Designing a minibinder against the proteasome lid subunit RPN8/RPN11

The binder covers a target helix that carries both hydrophobic and positively charged side chains, along with neighbouring loops and strands. The target is the proteasome lid subunit RPN8/RPN11 from Sphingomonadales, possibly a single domain of it, and the binder has 94 residues.

Target sequence: MDIEVARQVVETIQREASLAYPHEACGMLLGEGSRIATALPTVNFHPNPEAHFEIDPQALIDAHRAARQGGPQVVGYYHSHPVGTAEPSQTDQAMASGDGRVWAILADGEIRFWQDNPSGFEALSHELVVD

Starting binder: SKIEELIEKIRKVLSKYLSEEKVKMYIKDINQIIKMSPPLVPLLLKDLAYDAKEDIRKAAKERGIDEKEVEESVKELEELFSELLEEVIKEKSQ

Every structure and every effect on binding described here comes from computation, not experiment. Each variant is made from the best design so far, called the parent, and compared with it. Residues belong to the binder unless marked as the target's.

Problem 1. Is predicted binding enhanced by the variant with D29→F and D47→E?

Solution. No, it is greatly diminished. In the parent, D29 hydrogen-bonds to target H64 and forms a salt bridge with target R68, while D47 pairs with target R65 and R68. Phenylalanine removes a charge and glutamate moves one outward, so either could upset this network. The variant cannot be placed reliably on the target, and both swaps are dropped.

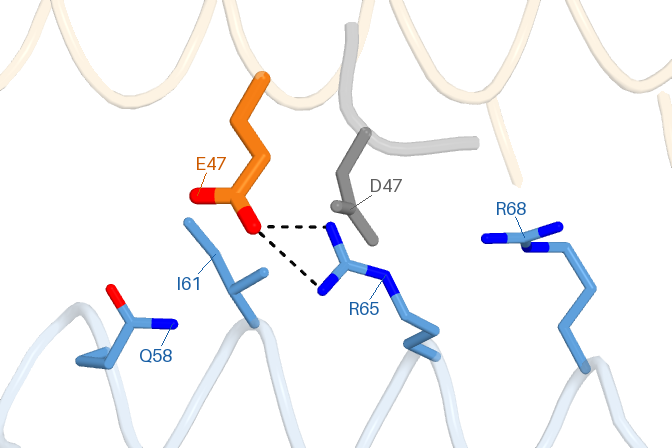
D47→E, with the old side chain in gray, the new in orange, and target Q58, I61, R65 and R68 in blue. Each close-up shows one of several predicted models, with close polar atoms joined by dashes; the text follows the consensus of the predictions, so the two can differ.

Problem 2. Do K28→Y, Q32→L, M36→E and L44→E reduce the binder's predicted hold on the target?

Solution. Yes, severely, and the parent stays. Its K28 pairs with target E32, Q32 grazes target Q73 and R101, M36 rests on target R101, and L44 lies against target I61 and H64. No dependable complex emerges for the variant. Burying a charge at position 44 is a plausible cause, though no swap is isolated.

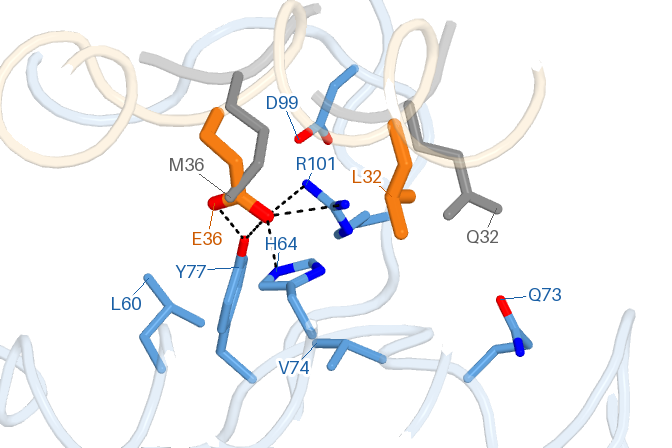
M36→E and Q32→L, with target H64, Q73, D99 and R101.

Problem 3. Is Y26→G tolerated without loss of predicted affinity?

Solution. No, much of it is lost, so Y26 remains. The tyrosine leans on target R68, and with glycine the binder finds no convincing position. Glycine removes the entire side chain and favours helices poorly, so the damage may lie in the binder's second helix as much as in the contact.

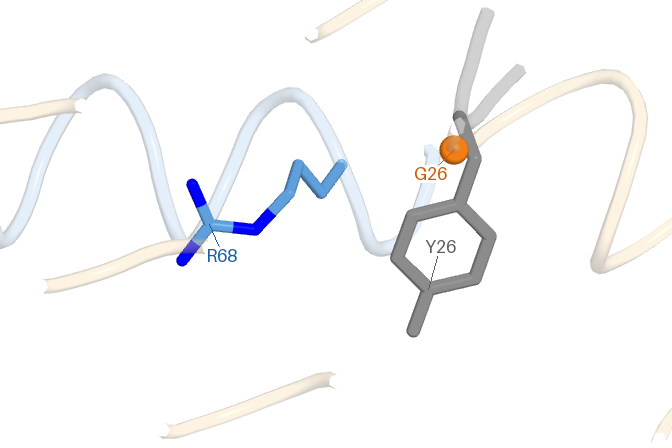
Y26→G beside target R68.

Problem 4. Is modelled binding gained or reduced with K35→N?

Solution. Gained, and N35 is carried forward. Both residues sit against target D99, but with asparagine this binder loop adds a hydrogen bond from its backbone to target S97. D29 also settles against target H64. The shorter side chain may let the loop fit more closely.

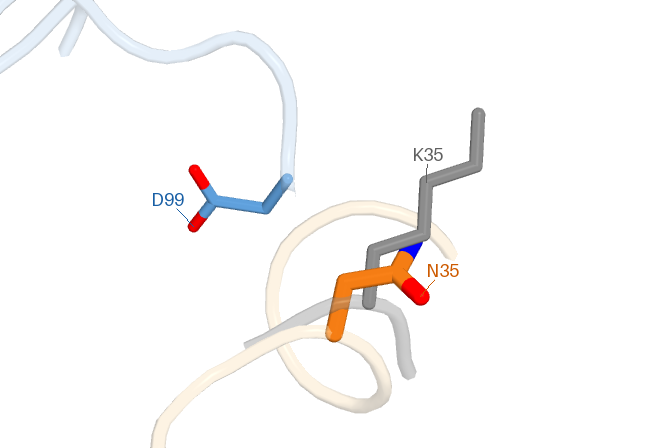
K35→N beside target D99.

Problem 5. Is Q32→Y expected to strengthen binding?

Solution. No, it is predicted to weaken it greatly, and the swap is dropped. In this parent, Q32 hydrogen-bonds to target R101. The variant has no trustworthy placement, perhaps because a bulky, rigid ring cannot fit where the flexible amide reaches its partner.

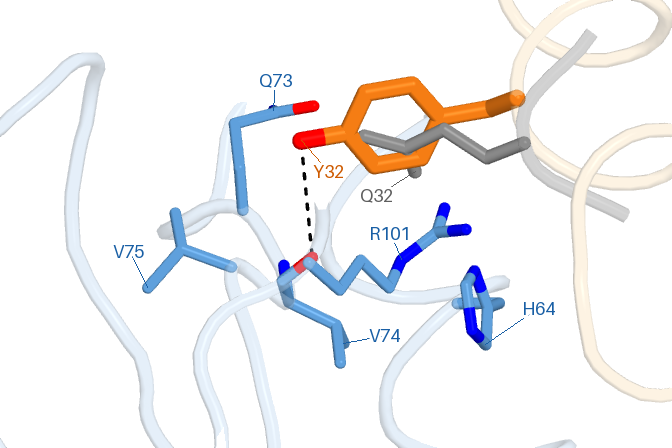
Q32→Y among target H64, Q73, V74 and R101.

Problem 6. Is computed binding enhanced by M25→L with L40→Y?

Solution. Yes, enhanced, and both swaps join the parent. M25 lies against target G70 beforehand, whereas L25 meets target R68. Y40 keeps the contact with target L60. Elsewhere, K28 pairs with target E32, M36 meets target R101 and L43 meets target P57, although Q32 loses its hydrogen bond. The interface seems to settle more snugly, but neither swap can claim the credit alone.

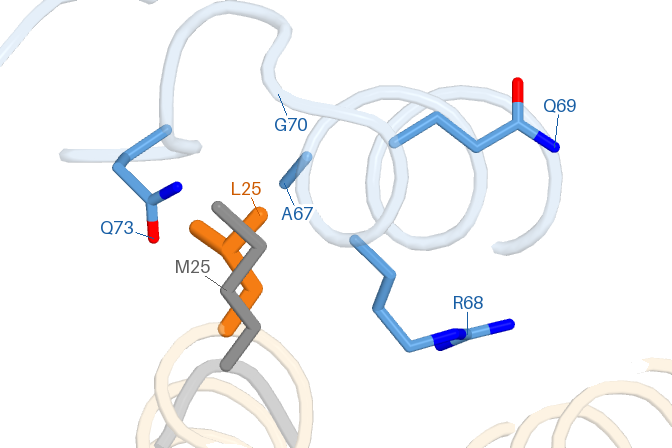
M25→L near target A67, R68 and G70.

Problem 7. May I ask whether K22→S, Q32→S, D47→Q and D51→N loosen the predicted hold?

Solution. Yes, the hold is reduced, and the parent stays. Positions 22 and 32 make little contact before or after. The neutral amides give up the salt bridges of D47 to target R65 and R68 and of D51 to target R68. The binder sits differently, with Q47 against target P57, Q58 and I61, and N51 hydrogen-bonded to target Q58. Lost charge pairing is a likely explanation.

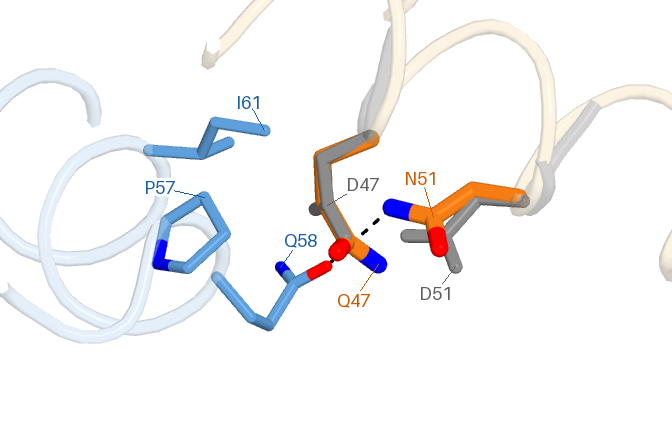
D47→Q and D51→N with target P57, Q58 and I61, the old binder overlaid on the new pose.

Problem 8. Are K28→L, Q32→D, M36→T and L48→D tolerated without loss of modelled affinity?

Solution. No, affinity falls in the model, and none is kept. L28 gives up the salt bridge to target E32. Yet D32 gains one to target R101, T36 hydrogen-bonds to that arginine, and D48 pairs with target R68. The contacts alone do not explain the decline. Stripping water from the new polar groups may cost more than their bonds repay.

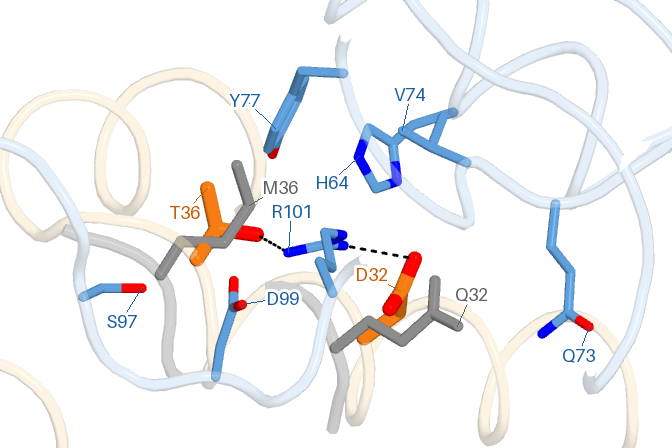
M36→T and Q32→D, with target H64, Y77, D99 and R101.

Problem 9. Is predicted binding gained or reduced with S37→N?

Solution. Neither; it is about the same, and S37 stays. Serine and asparagine each hydrogen-bond to the backbone of target M95, so either small polar residue seems to serve.

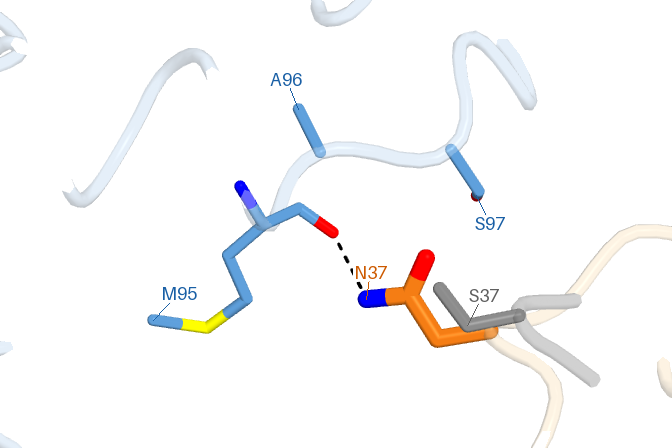
S37→N beside target M95, A96 and S97.

Problem 10. Is S37→N with L44→N likely to strengthen binding?

Solution. No, binding is predicted to be far weaker, and the parent stands. Its L44 nestles against target L60, I61 and H64, while the variant yields no reliable complex. Since S37→N alone is neutral, the loss points to L44→N, whose polar amide presumably suits this largely hydrophobic patch poorly.

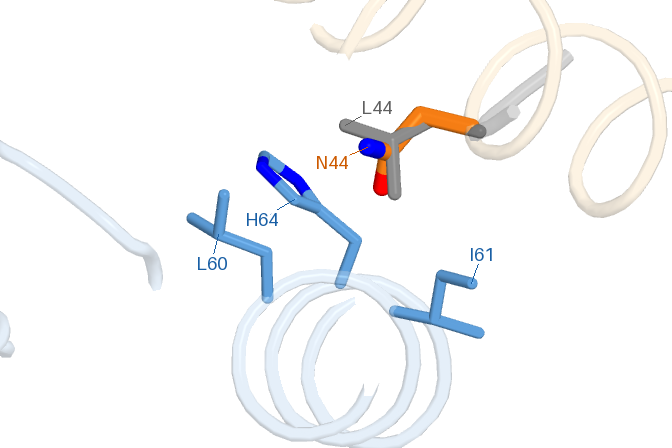
L44→N with target L60, I61 and H64.

Problem 11. Is modelled binding enhanced by the N35→P variant?

Solution. Yes, enhanced, and P35 is adopted. In the current parent, N35 only brushes target S97 and D99. Proline rests on that aspartate and restores the hydrogen bond from the binder's backbone to target S97, while the backbone of Q32 gains one to target R101. Proline's ring may hold the loop in a suitable shape.

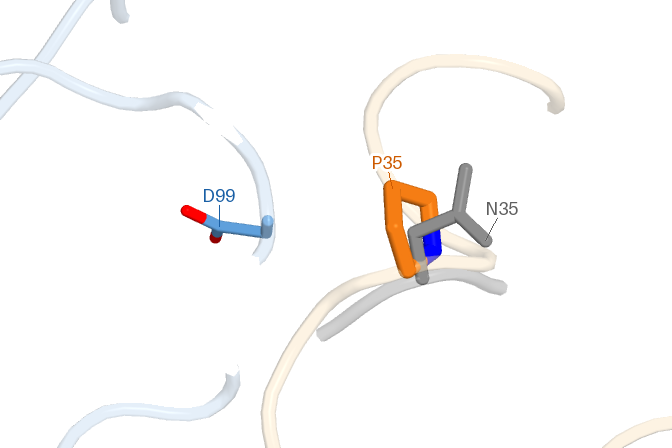
N35→P beside target D99.

Problem 12. Does Y26→I reduce how well the binder is predicted to hold on?

Solution. No, the hold is essentially unaffected, and the parent stays. Isoleucine hardly reaches target R68, but K22 gains a hydrogen bond to that residue's backbone. Set beside the glycine result, this suggests that position 26 needs some bulk, though not necessarily a ring.

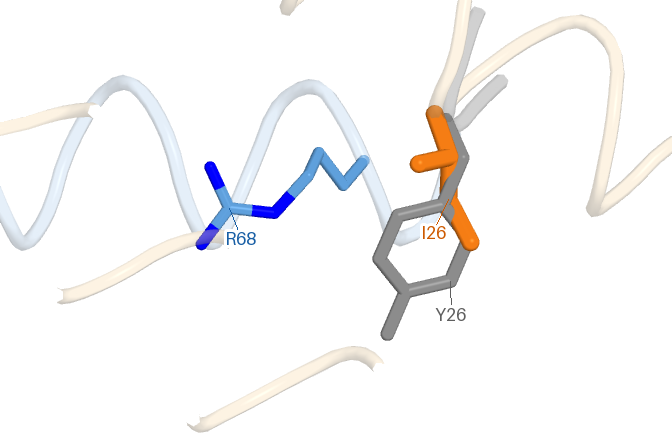
Y26→I beside target R68.

Problem 13. Is Y26→I with I89→L tolerated without loss of computed affinity?

Solution. Yes, with little change, so the parent is retained. I26 and K22 behave as in the previous variant. Position 89, in the binder's fourth helix, makes no lasting contact with the target as either hydrophobic residue.

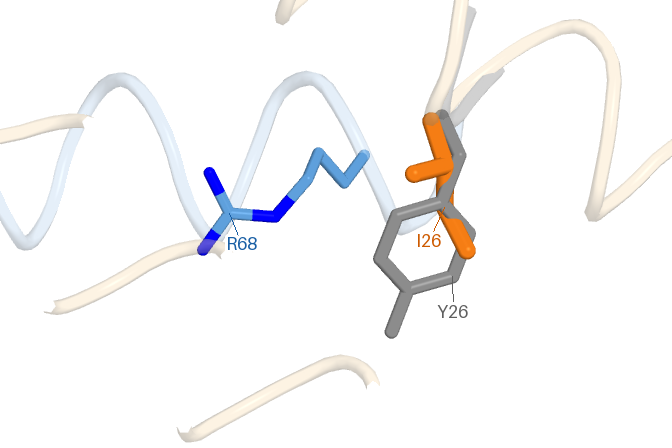
Y26→I in the double variant, with target R68.

Problem 14. Is predicted binding gained or reduced with E21→K, Y26→I, S37→K and P42→I?

Solution. Gained, and all four swaps are carried forward. Where S37 bonds to the backbone of target M95, K37 bonds to that of target A96, lies along target S97 and hydrogen-bonds to it through its own backbone. K22 again reaches the backbone of target R68, while P35 loses its bond to target S97 and M36 eases off target R101. Positions 21 and 42 make no lasting target contact, and I26 very little. The contacts suggest the rearranged loop as the cause, but no variant isolates it.

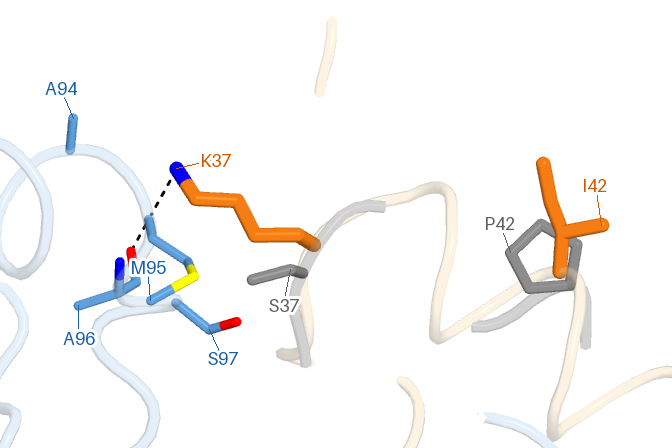
S37→K and P42→I, with target A94, M95, A96 and S97.

Problem 15. Are K22→D and K28→T expected to strengthen binding?

Solution. No, they are predicted to be neutral, and the parent stays. D22 loses the hydrogen bond to the backbone of target R68, and T28 loses the salt bridge to target E32, while D51 gains one to target R65. Either the lysine contacts are worth little or the new pairing compensates.

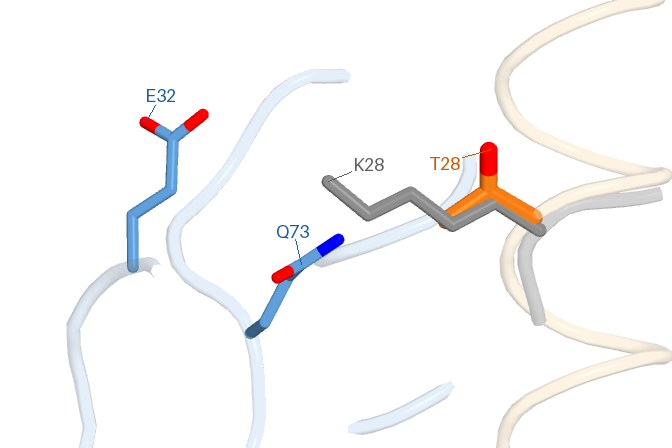
K28→T near target E32 and Q73.

Problem 16. Is computed binding enhanced by K28→E?

Solution. No, it is essentially unaltered, and K28 remains. Glutamate loses the salt bridge to target E32 and only skims target Q73. That even a charge reversal is tolerated suggests this pairing contributes little, perhaps because water competes for it.

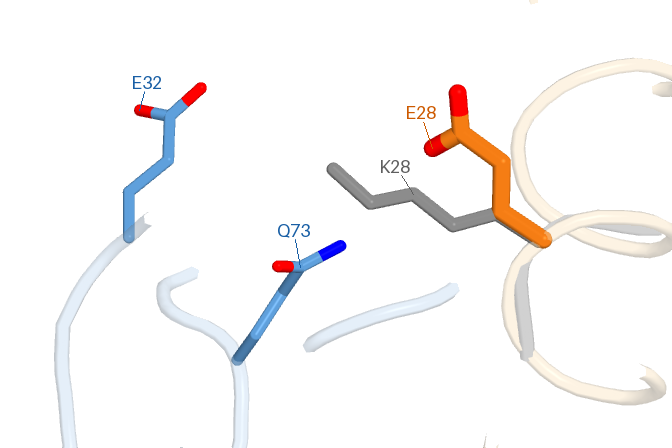
K28→E near target E32 and Q73.

Problem 17. Do I26→S, D29→A, M36→D and L48→E weaken the modelled hold?

Solution. Yes, greatly, and all are dropped. A29 lacks the aspartate's hydrogen bond to target H64 and salt bridge to target R68. D36 bonds to target Y77 and R101 but sits near the like charge of target D99, and neighbouring K37 loses its hydrogen bonds. E48 adds a salt bridge to target R68, which S26, like I26, scarcely reaches. The lost D29 bonds, charge repulsion and reduced hydrophobic bulk could all contribute.

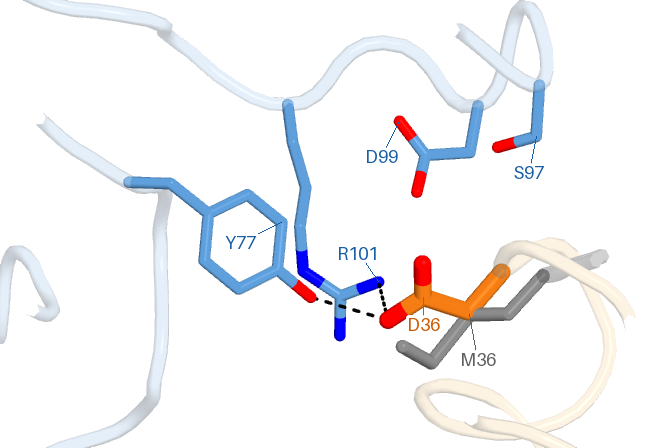
M36→D among target Y77, S97, D99 and R101.

Problem 18. Is K37→Q tolerated without loss of predicted affinity?

Solution. Yes, it is about unchanged, and the parent keeps K37. Glutamine makes the same contacts with target A96 and S97, so the positive charge appears unnecessary.

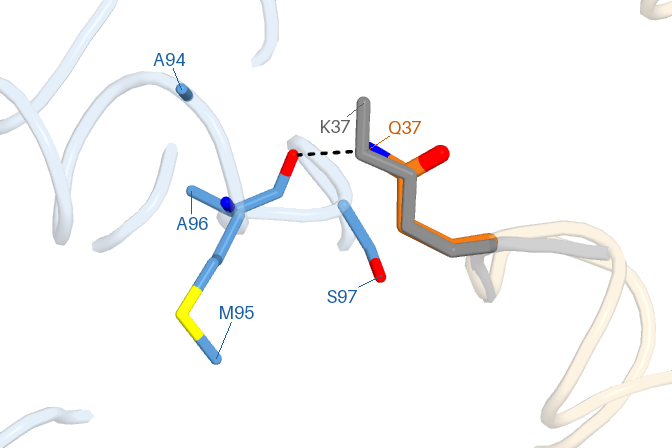
K37→Q beside target A94, M95, A96 and S97.

The best design is the variant from Problem 14, which is predicted to bind far better than the start and has a confidently modelled interface. It carries E21→K, M25→L, Y26→I, K35→P, S37→K, L40→Y and P42→I.

Final binder: SKIEELIEKIRKVLSKYLSEKKVKLIIKDINQIIPMKPPYVILLLKDLAYDAKEDIRKAAKERGIDEKEVEESVKELEELFSELLEEVIKEKSQ

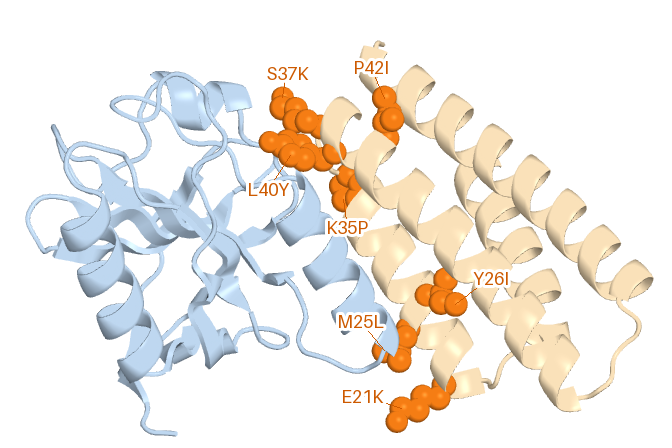
The final complex, with the target in pale blue, the binder in pale orange, and side chains that differ from the start as orange spheres.

The predictions favour a binder that meets the target helix with both hydrophobic and acidic side chains. Y40, L43 and L44 cover the patch around target P57, L60 and I61, with the clearest evidence for keeping position 44 hydrophobic. D29, D47 and D51 engage target H64, R65 and R68, while L25 and L48 flank that last arginine. Every variant that alters these acids fares worse, though none tests one alone.

Against the target loop from M95 to D99, the predictions favour proline at binder position 35 and a hydrogen-bonding residue such as lysine or glutamine at 37. Position 26 accepts tyrosine or isoleucine, and the lysines at 22 and 28 appear dispensable. The swaps to avoid are glycine at 26, tyrosine at 32 and polar residues at 44. On the weaker evidence of combined swaps, positions 36 and 48 are also best left hydrophobic, even where a polar replacement offers a new salt bridge.